The starting design is a 68-residue minibinder with three helices, set against a PIN domain-containing protein from Chloroflexota.

Target sequence: MNDRPPIFVDTGPWIGLMDPRDQWRNDAEREMATLNQQGRILVTTNWVLAEAYTGLVDRISRAAIARLRAMVYESSLIKVVRIDEFIEIAAWRKFLRYDDKDVSMTDCTSFAVMEQFGLNMAFTFDEHFRQVGFLALPQIDQE

Starting design: DYYKKLVKKVKKAKKKYEKEGITDLEEIAKKIAKENKKYIEEEAGENVDTEDDQLPEVYFFKLLLMLI

Predicted structure:
């Protein structure tokens, strides 16, 4: 078994896993199964989860969103990092730095968390993670 | 706190079915959905087919089983 760093999980995968009609559903399911088979620990943030809940409001029931929250917080394989003032300030500096990109403040908190924890890989469908230097999963085969 | 109890039930069910030699997570998820059909129908507001792999609650149990 490799002692591998955790994988950061972005908003898109949470939405894809919970909404059967999401365009990324099949990719999200396949990658999560792969990460589970590899024994990977997952990291996400309360801000990412808030985005996921909001994005799901018109797609699935509130009861289903509550089940997502319970699954994430009750799993021993998922760590939820709460965005504190230190992380928020670091993210704000990144937000100002990336003025030539269309990155969100939430993305910047994710980047700050990844930097603080030494994570270099994200489970995401957002190209901004790759653009700022992280590796994105699932791997995309370019033609 | 209801959802915490649901997760705990799923953890117990996983252990139970694994002792019986059932390790296919989709099969376990369908069994859990069948055992909780009343709950699922109350949340859906309609009758549901708990054998349907595409039913959101069956899929949710499958995903939960993978992550606990």
């Amino acid at each position: 078994m490799n002692d591998r760093p955790p994988i950061f999980v972005d908003t898109g995968p949470w939405i894809g896993l919970m909404d059967p009609r999401d365009q990324w559903r099949n990719d999200a399911e396949r990658e999560m199964a792969t990460l589970n088979q590899q024994g990977r620990i997952l990291v996400t943030t309360n801000w990412v989860l808030a985005e996921a809940y909001t994005g799901l409001v018109d797609r699935i029931s509130r009861a289903a969103i509550a089940r997502l929250r319970a699954m994430v917080y009750e799993s021993s394989l998922i760590k939820v990092v709460r965005i504190d003032e230190f992380i928020e300030i670091a993210a704000w500096r990144k937000f100002l730095r990336y003025d030539d990109k269309d990155v969100s403040m939430t993305d910047c908190t994710s980047f700050a968390v990844m930097e603080q924890f030494g994570l270099n890989m994200a489970f995401t469908f957002d190209e901004h993670f790759r653009q700022v230097g992280f590796l994105a999963l699932p791997q995309i085969d370019q033609e | 706190d209801y959802y915490k109890k649901l997760v705990k039930k799923v953890k117990k069910a996983k252990k139970k079915y694994e002792k019986e030699g059932i390790t296919d997570l989709e099969e376990i998820a369908k069994k859990i959905a069948k055992e909780n059909k009343k709950y699922i129908e109350e949340e859906a507001g309609e009758n549901v087919d708990t054998e349907d792999d595409q039913l959101p609650e069956v899929y949710f149990f499958k995903l939960l089983l993978m992550l606990i």

The binder's third helix supplies most of the contact. Its Phe60, Leu63, Leu64 and Leu67 gather around the target's Met71, while its Tyr59 and Met66 reach the target helix running from Arg25 to Asn36. From the first helix, Tyr3, Lys4 and Val7 lie along the target's Ala66 to Glu74 stretch, and the binder's Glu43 and Glu57 form salt bridges with target Arg67.

All structures here are generated by a model, and every effect on binding is predicted from them, with nothing measured. Each mutant is compared with the parent sequence, meaning the best design up to that point.

What happens when Y59H and L63K are made together?

Result: The mutant is expected to be a weaker binder. In the parent, Tyr59 hydrogen-bonds to the backbone of target Leu17, and Leu63 rests on the target's Leu17 and Met71. The mutant has no reliable placement. A charged lysine probably suits that greasy patch poorly, though the smaller histidine may share the blame.

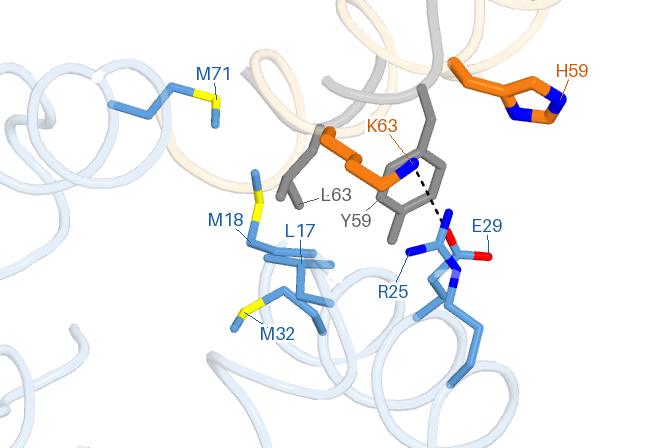
L63K and Y59H near target Leu17, Arg25, Glu29 and Met71, with old side chains gray, new ones orange and target residues blue. Throughout, dashed lines are the polar contacts of just the one model drawn; the discussion ignores those that don't recur across predictions.

What does Y59R do by itself?

Result: A stronger binder is expected, and this becomes the parent sequence. Arg59 gives up the tyrosine's contacts with target Leu17 but forms a salt bridge with target Glu29, which plausibly outweighs lying against the like-charged target Arg25. Binder Gln54 gains a hydrogen bond to that arginine and Phe60 reaches target Met18, while Glu57 loses its salt bridge.

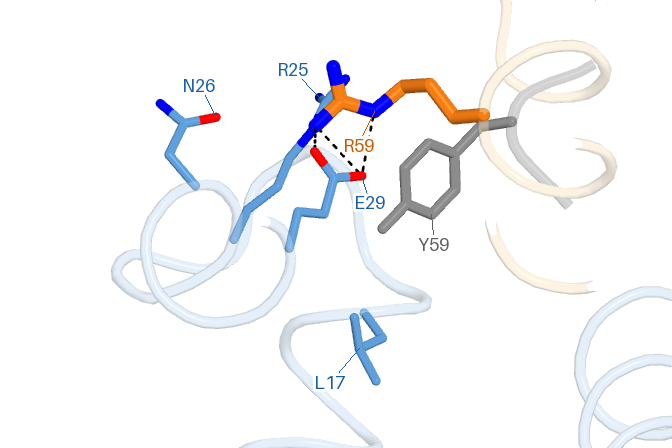
Y59R with target Leu17, Arg25, Asn26 and Glu29.

How does the combination K11H, R59Q and L63M fare?

Result: It is expected to be a much weaker binder. Binder Lys11 has no lasting target contact, but glutamine cannot keep Arg59's salt bridge, and methionine swaps the branched Leu63 for a more flexible chain. With no dependable pose to inspect, the contributions cannot be separated.

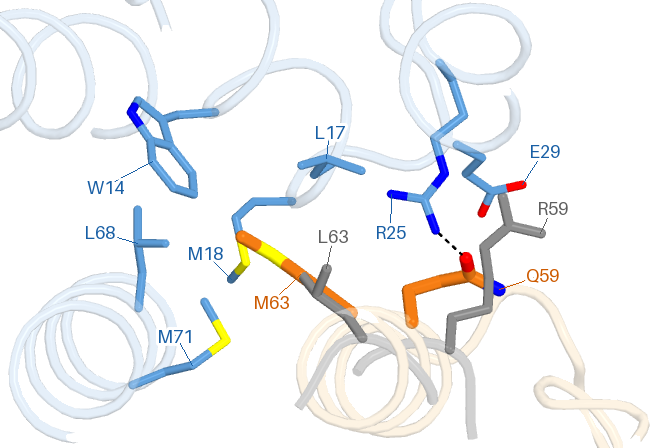
R59Q and L63M among target Leu17, Met18, Arg25, Glu29 and Met71.

What is the effect of M66N?

Result: This single mutation is expected to make a weaker binder. Binder Met66 lies across the target's Met32, Ala33 and Asn36, and the asparagine mutant finds no settled pose. A short polar side chain probably covers this partly hydrophobic surface less well.

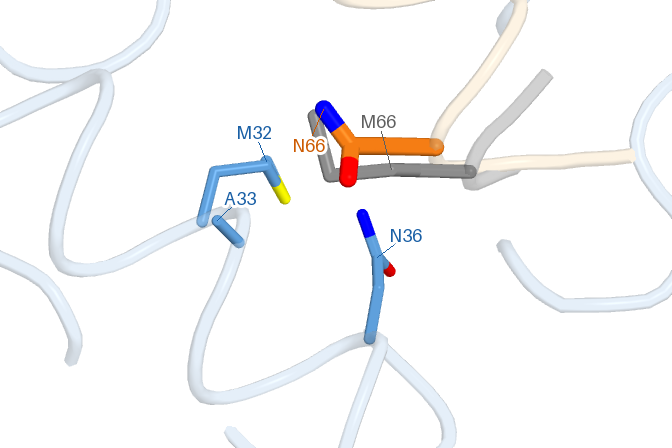
M66N beside target Met32, Ala33 and Asn36.

What comes of pairing R59I with F60P?

Result: The expectation is a far weaker binder, whose position on the target is uncertain. Isoleucine removes the charge that pairs with target Glu29, and proline removes the ring lying on the target's Met18, Arg67 and Met71. Proline also lacks a backbone NH and may distort the third helix.

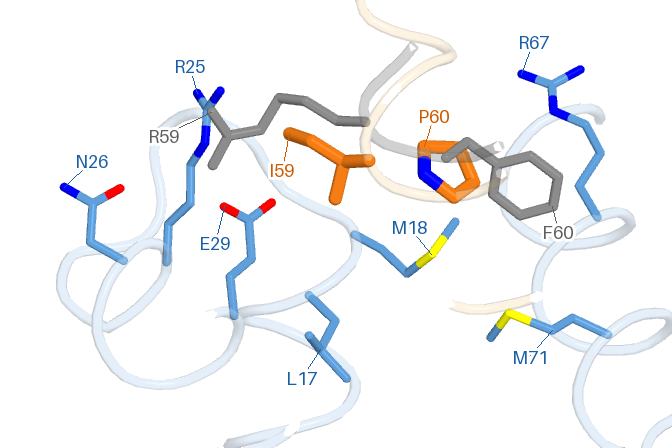
R59I and F60P, laid onto the parent's pose, near target Met18, Glu29, Arg67 and Met71.

How do Y3F and M66V affect the design?

Result: Together they are expected to give a weaker binder. The ring at binder position 3 moves from the target's Ala66 and Arg67 toward Met71 and Glu74, keeping Ala70. Val66 retains target Met32 and Asn36 and adds a backbone hydrogen bond to the latter, but misses target Ala33. Binder Gln54 also loses its bond to target Arg25. Either mutation could be responsible.

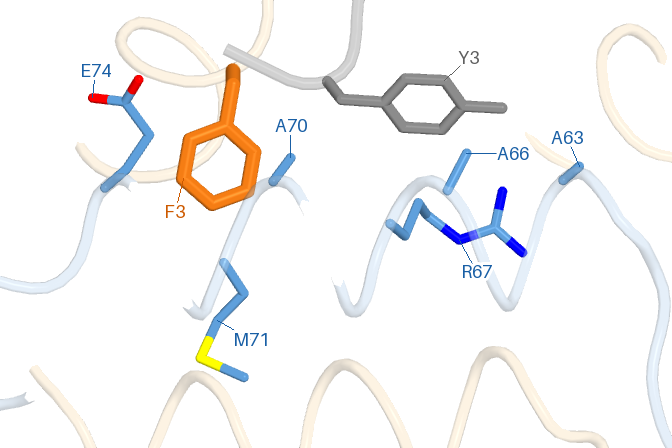
Y3F along target Ala66, Arg67, Ala70, Met71 and Glu74.

What about L6N with I68V?

Result: This mutant is expected to be a weaker binder than its parent, and it cannot be placed with confidence. Binder Leu6 leans on target Arg67, whereas Ile68 has no regular partner on the target. Losing leucine's hydrophobic bulk is a plausible cause, but neither mutation is tested alone.

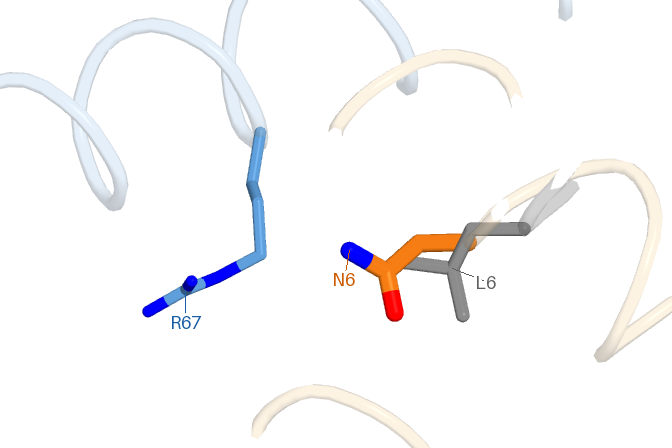
L6N next to target Arg67.

What follows from Q54E and R59Y?

Result: A weaker binder is expected. Tyr59 recovers its original contacts, including the bond to target Leu17's backbone, but the salt bridge with target Glu29 goes. Glu54 fails to keep glutamine's hold on target Arg25, despite its favorable charge. The outcome agrees with the earlier preference for arginine at 59, although Q54E may contribute.

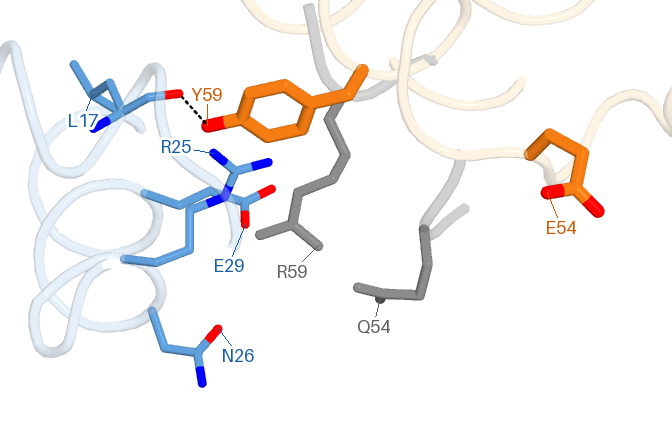
R59Y and Q54E with target Leu17, Arg25, Asn26 and Glu29.

How does the design respond to K16I?

Result: The mutant is expected to be a weaker binder. Neither side chain at binder position 16 steadily touches the target. Elsewhere, binder Tyr3 shifts, Lys4 leaves target Glu74 and Lys62 pairs with target Glu29. These contacts offer no clear explanation.

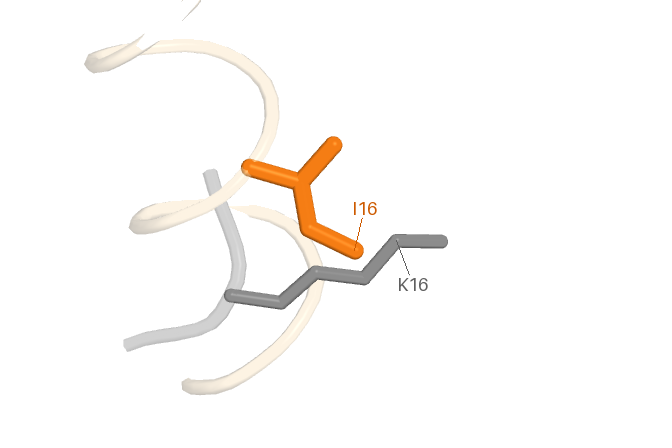
K16I, with no target residue near enough to be drawn.

What does V7Q bring?

Result: With glutamine here, the design is expected to be a weaker binder. Binder Val7 sits against target Glu74, and Gln7 hydrogen-bonds to it instead. Binder Tyr3 and Lys62 gain polar contacts too. Such bonds compete with water and may not repay the loss of valine's nonpolar packing.

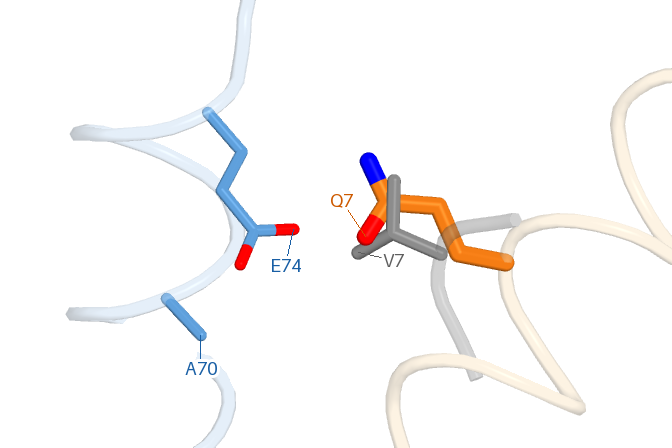
V7Q beside target Ala70 and Glu74.

What if R59E is combined with F60V?

Result: A much weaker binder is expected, and no convincing pose emerges. Glutamate puts a negative charge where Arg59 pairs with the negative target Glu29. Valine is probably too small to span the target's Met18, Arg67 and Met71 as Phe60 does. Both could hurt.

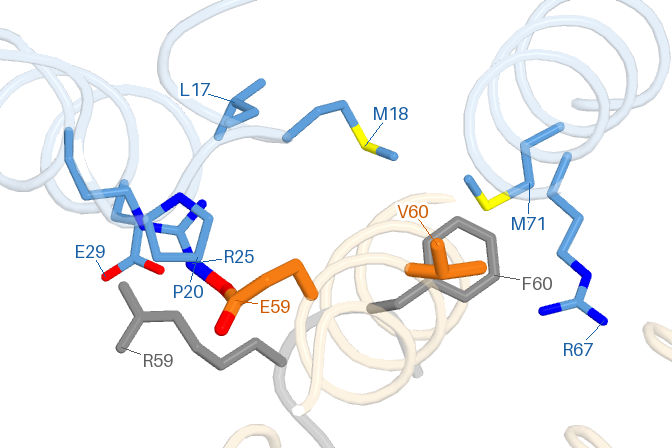
R59E and F60V near target Met18, Arg25, Glu29, Arg67 and Met71.

How do D52R, E57Y and L67M work out together?

Result: The mutant is expected to be a stronger binder and takes over as the parent sequence, with all three mutations. The pose shifts. Where Glu57 had no lasting contact, Tyr57 hydrogen-bonds to target Ser61 and lies on the target's Ala63, Ala64 and Arg67. Binder Met67 keeps target Ile78 and adds Leu77, giving up the leucine's contacts with Met71 and Ser75. Binder Arg52 comes near the like-charged target Arg21. The tyrosine's added coverage is an appealing explanation, but it is not isolated.

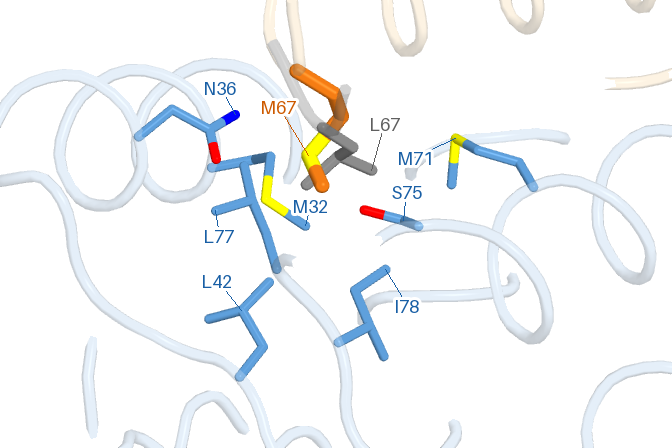
L67M among target Met71, Ser75, Leu77 and Ile78.

What difference does L55F make?

Result: It is expected to produce a weaker binder. Both leucine and phenylalanine touch target Pro20, so the ring gains no new partner, and binder Tyr57 loses its bond to target Ser61. The extra bulk may nudge the start of the third helix out of position.

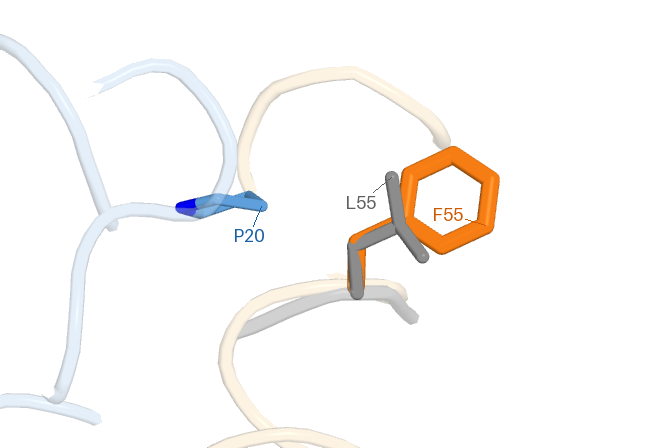
L55F against target Pro20.

What is the outcome of E43G, K62H and L63R?

Result: This mutant is expected to be a far weaker binder, with no trustworthy pose. The parent's Glu43 and Lys62 form salt bridges with target Arg67 and Glu29 respectively, and both charges are removed. Arginine also brings a charge to the spot where Leu63 meets the target's Leu17, Met32 and Met71. That echoes the L63K mutant, though other mutations accompany both.

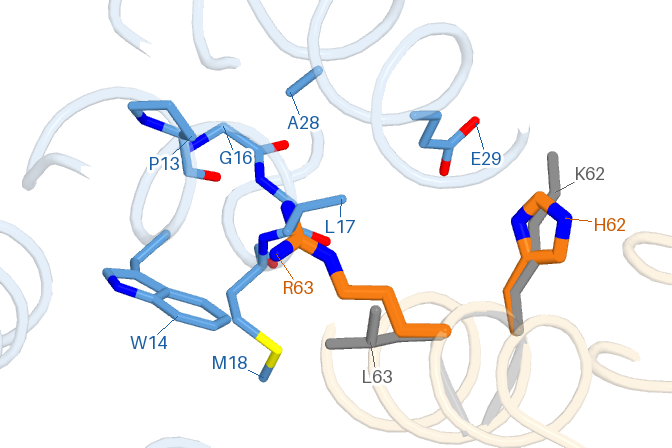
L63R and K62H, laid onto the parent's pose, near target Trp14, Leu17, Met18 and Glu29.

Where do Y57D and M66L leave the design?

Result: They leave it a weaker binder, by prediction. Asp57 forms a salt bridge with target Arg67 but gives up the tyrosine's packing and its bond to target Ser61, and binder Glu43 loses its own bridge to that arginine. Leu66 extends methionine's contact with target Ala33 to Met32 and Asn36. The lost ring seems the likelier cost, though the pair cannot prove it.

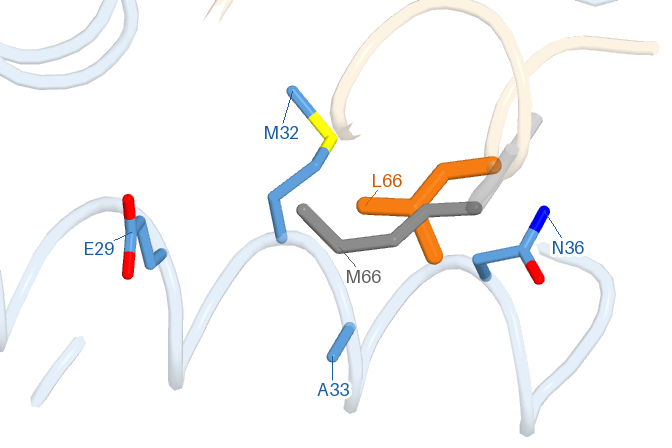
M66L with target Glu29, Met32, Ala33 and Asn36.

How does a mutant with Y2L and E18K compare?

Result: It is expected to be a stronger binder, so both mutations enter the parent sequence. Binder Leu2 keeps the tyrosine's contact with target Ala70 but drops its hydrogen bond to target Arg67. Binder position 18 stays clear of the target with either charge. The contacts do not account for the gain.

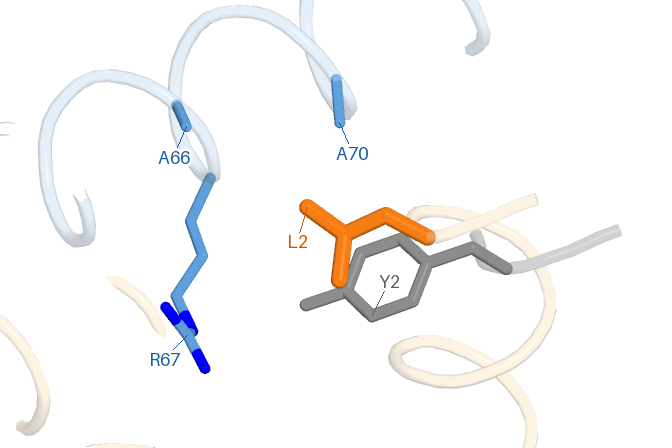
Y2L near target Ala66, Arg67 and Ala70.

What do D1S and A33V change?

Result: The pair is expected to make a stronger binder and is carried forward. Binder Ser1 hydrogen-bonds to target Glu74, whereas the aspartate had no stable contact and might be repelled by it. Position 33 of the binder remains off the interface, so any effect of valine is presumably indirect. Binder Met67 also picks up target Met71.

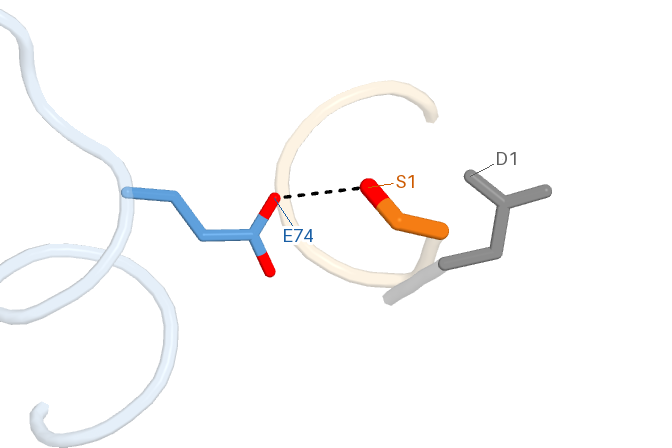
D1S beside target Glu74.

What happens with the reversal L2Y?

Result: A weaker binder is expected, so leucine stays. Tyr2 restores the hydrogen bond to target Arg67, but binder Leu6 loses contact with that residue, perhaps because the ring crowds it. This single mutation shows that leucine is itself favored here and suggests it contributed to the earlier gain alongside E18K.

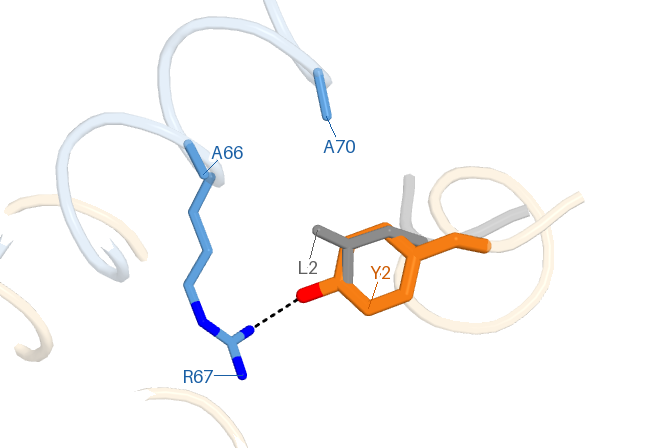
L2Y with target Ala66, Arg67 and Ala70.

What do Y39F and E43S do in combination?

Result: The mutant is expected to be a stronger binder, and both mutations are kept. Binder Tyr39 only grazes target Arg67, and Phe39 makes no consistent contact. Ser43 replaces glutamate's salt bridge to that arginine with a hydrogen bond. Binder Met66 gains target Met32, while Leu2 leaves target Ala70 and Tyr57 leaves target Ala63. These exchanges do not clearly explain the improvement.

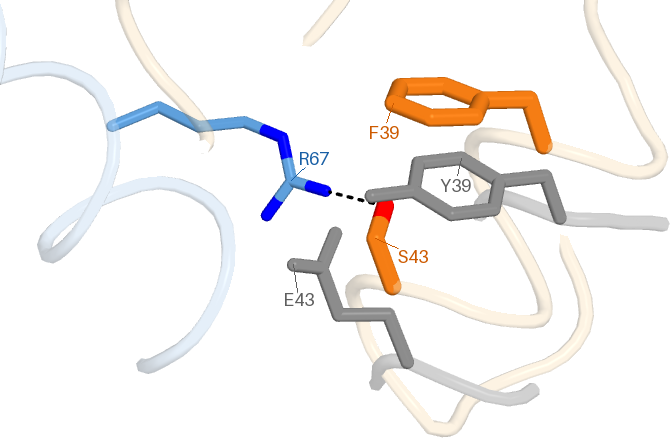
E43S and Y39F near target Arg67.

That mutant is the best design overall, carrying D1S, Y2L, E18K, A33V, Y39F, E43S, D52R, E57Y, Y59R and L67M. It is expected to be a much stronger binder than the starting design, and its interface is predicted with confidence.

Final design: SLYKKLVKKVKKAKKKYKKEGITDLEEIAKKIVKENKKFIEESAGENVDTERDQLPYVRFFKLLLMMI

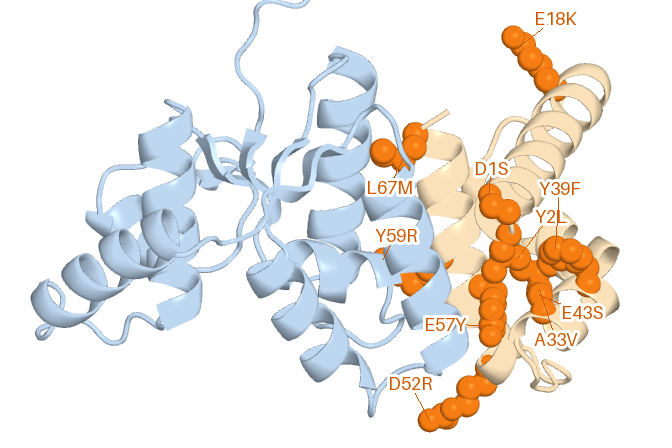
The final complex, with the target pale blue, the binder pale orange and side chains that differ from the start as orange spheres.

What does this target want from a binder?

The predictions favor a helix with a hydrophobic face. Binder Phe60, Leu63, Leu64, Met66 and Met67 together cover the target's Leu17, Met18, Met32, Ala33, Leu68, Met71, Leu77 and Ile78. Leucine is preferred to phenylalanine at binder position 55, against target Pro20, and the favored designs carry tyrosine at 57, reaching target Ser61, Ala64 and Arg67.

Beside this face, they favor long, positive side chains. Arginine outperforms tyrosine at binder position 59, first pairing with target Glu29 and, in the final model, hydrogen-bonding to the target's backbone around Gly16 and Leu17 while Lys62 pairs with Glu29. Small polar serines at binder positions 1 and 43 bond to target Glu74 and Arg67, though each arrived with a second mutation. On the first helix, Tyr3 covers target Ala70, Met71 and Glu74, with leucine favored at 2 and valine at 7.

The predictions argue against asparagine at binder position 66 and isoleucine at 16. On the evidence of combined mutations only, they also discourage a positive charge at 63, a negative one at 59, and proline or valine at 60. An added hydrogen bond or salt bridge does not reliably improve predicted binding here, especially when it comes at the cost of packing.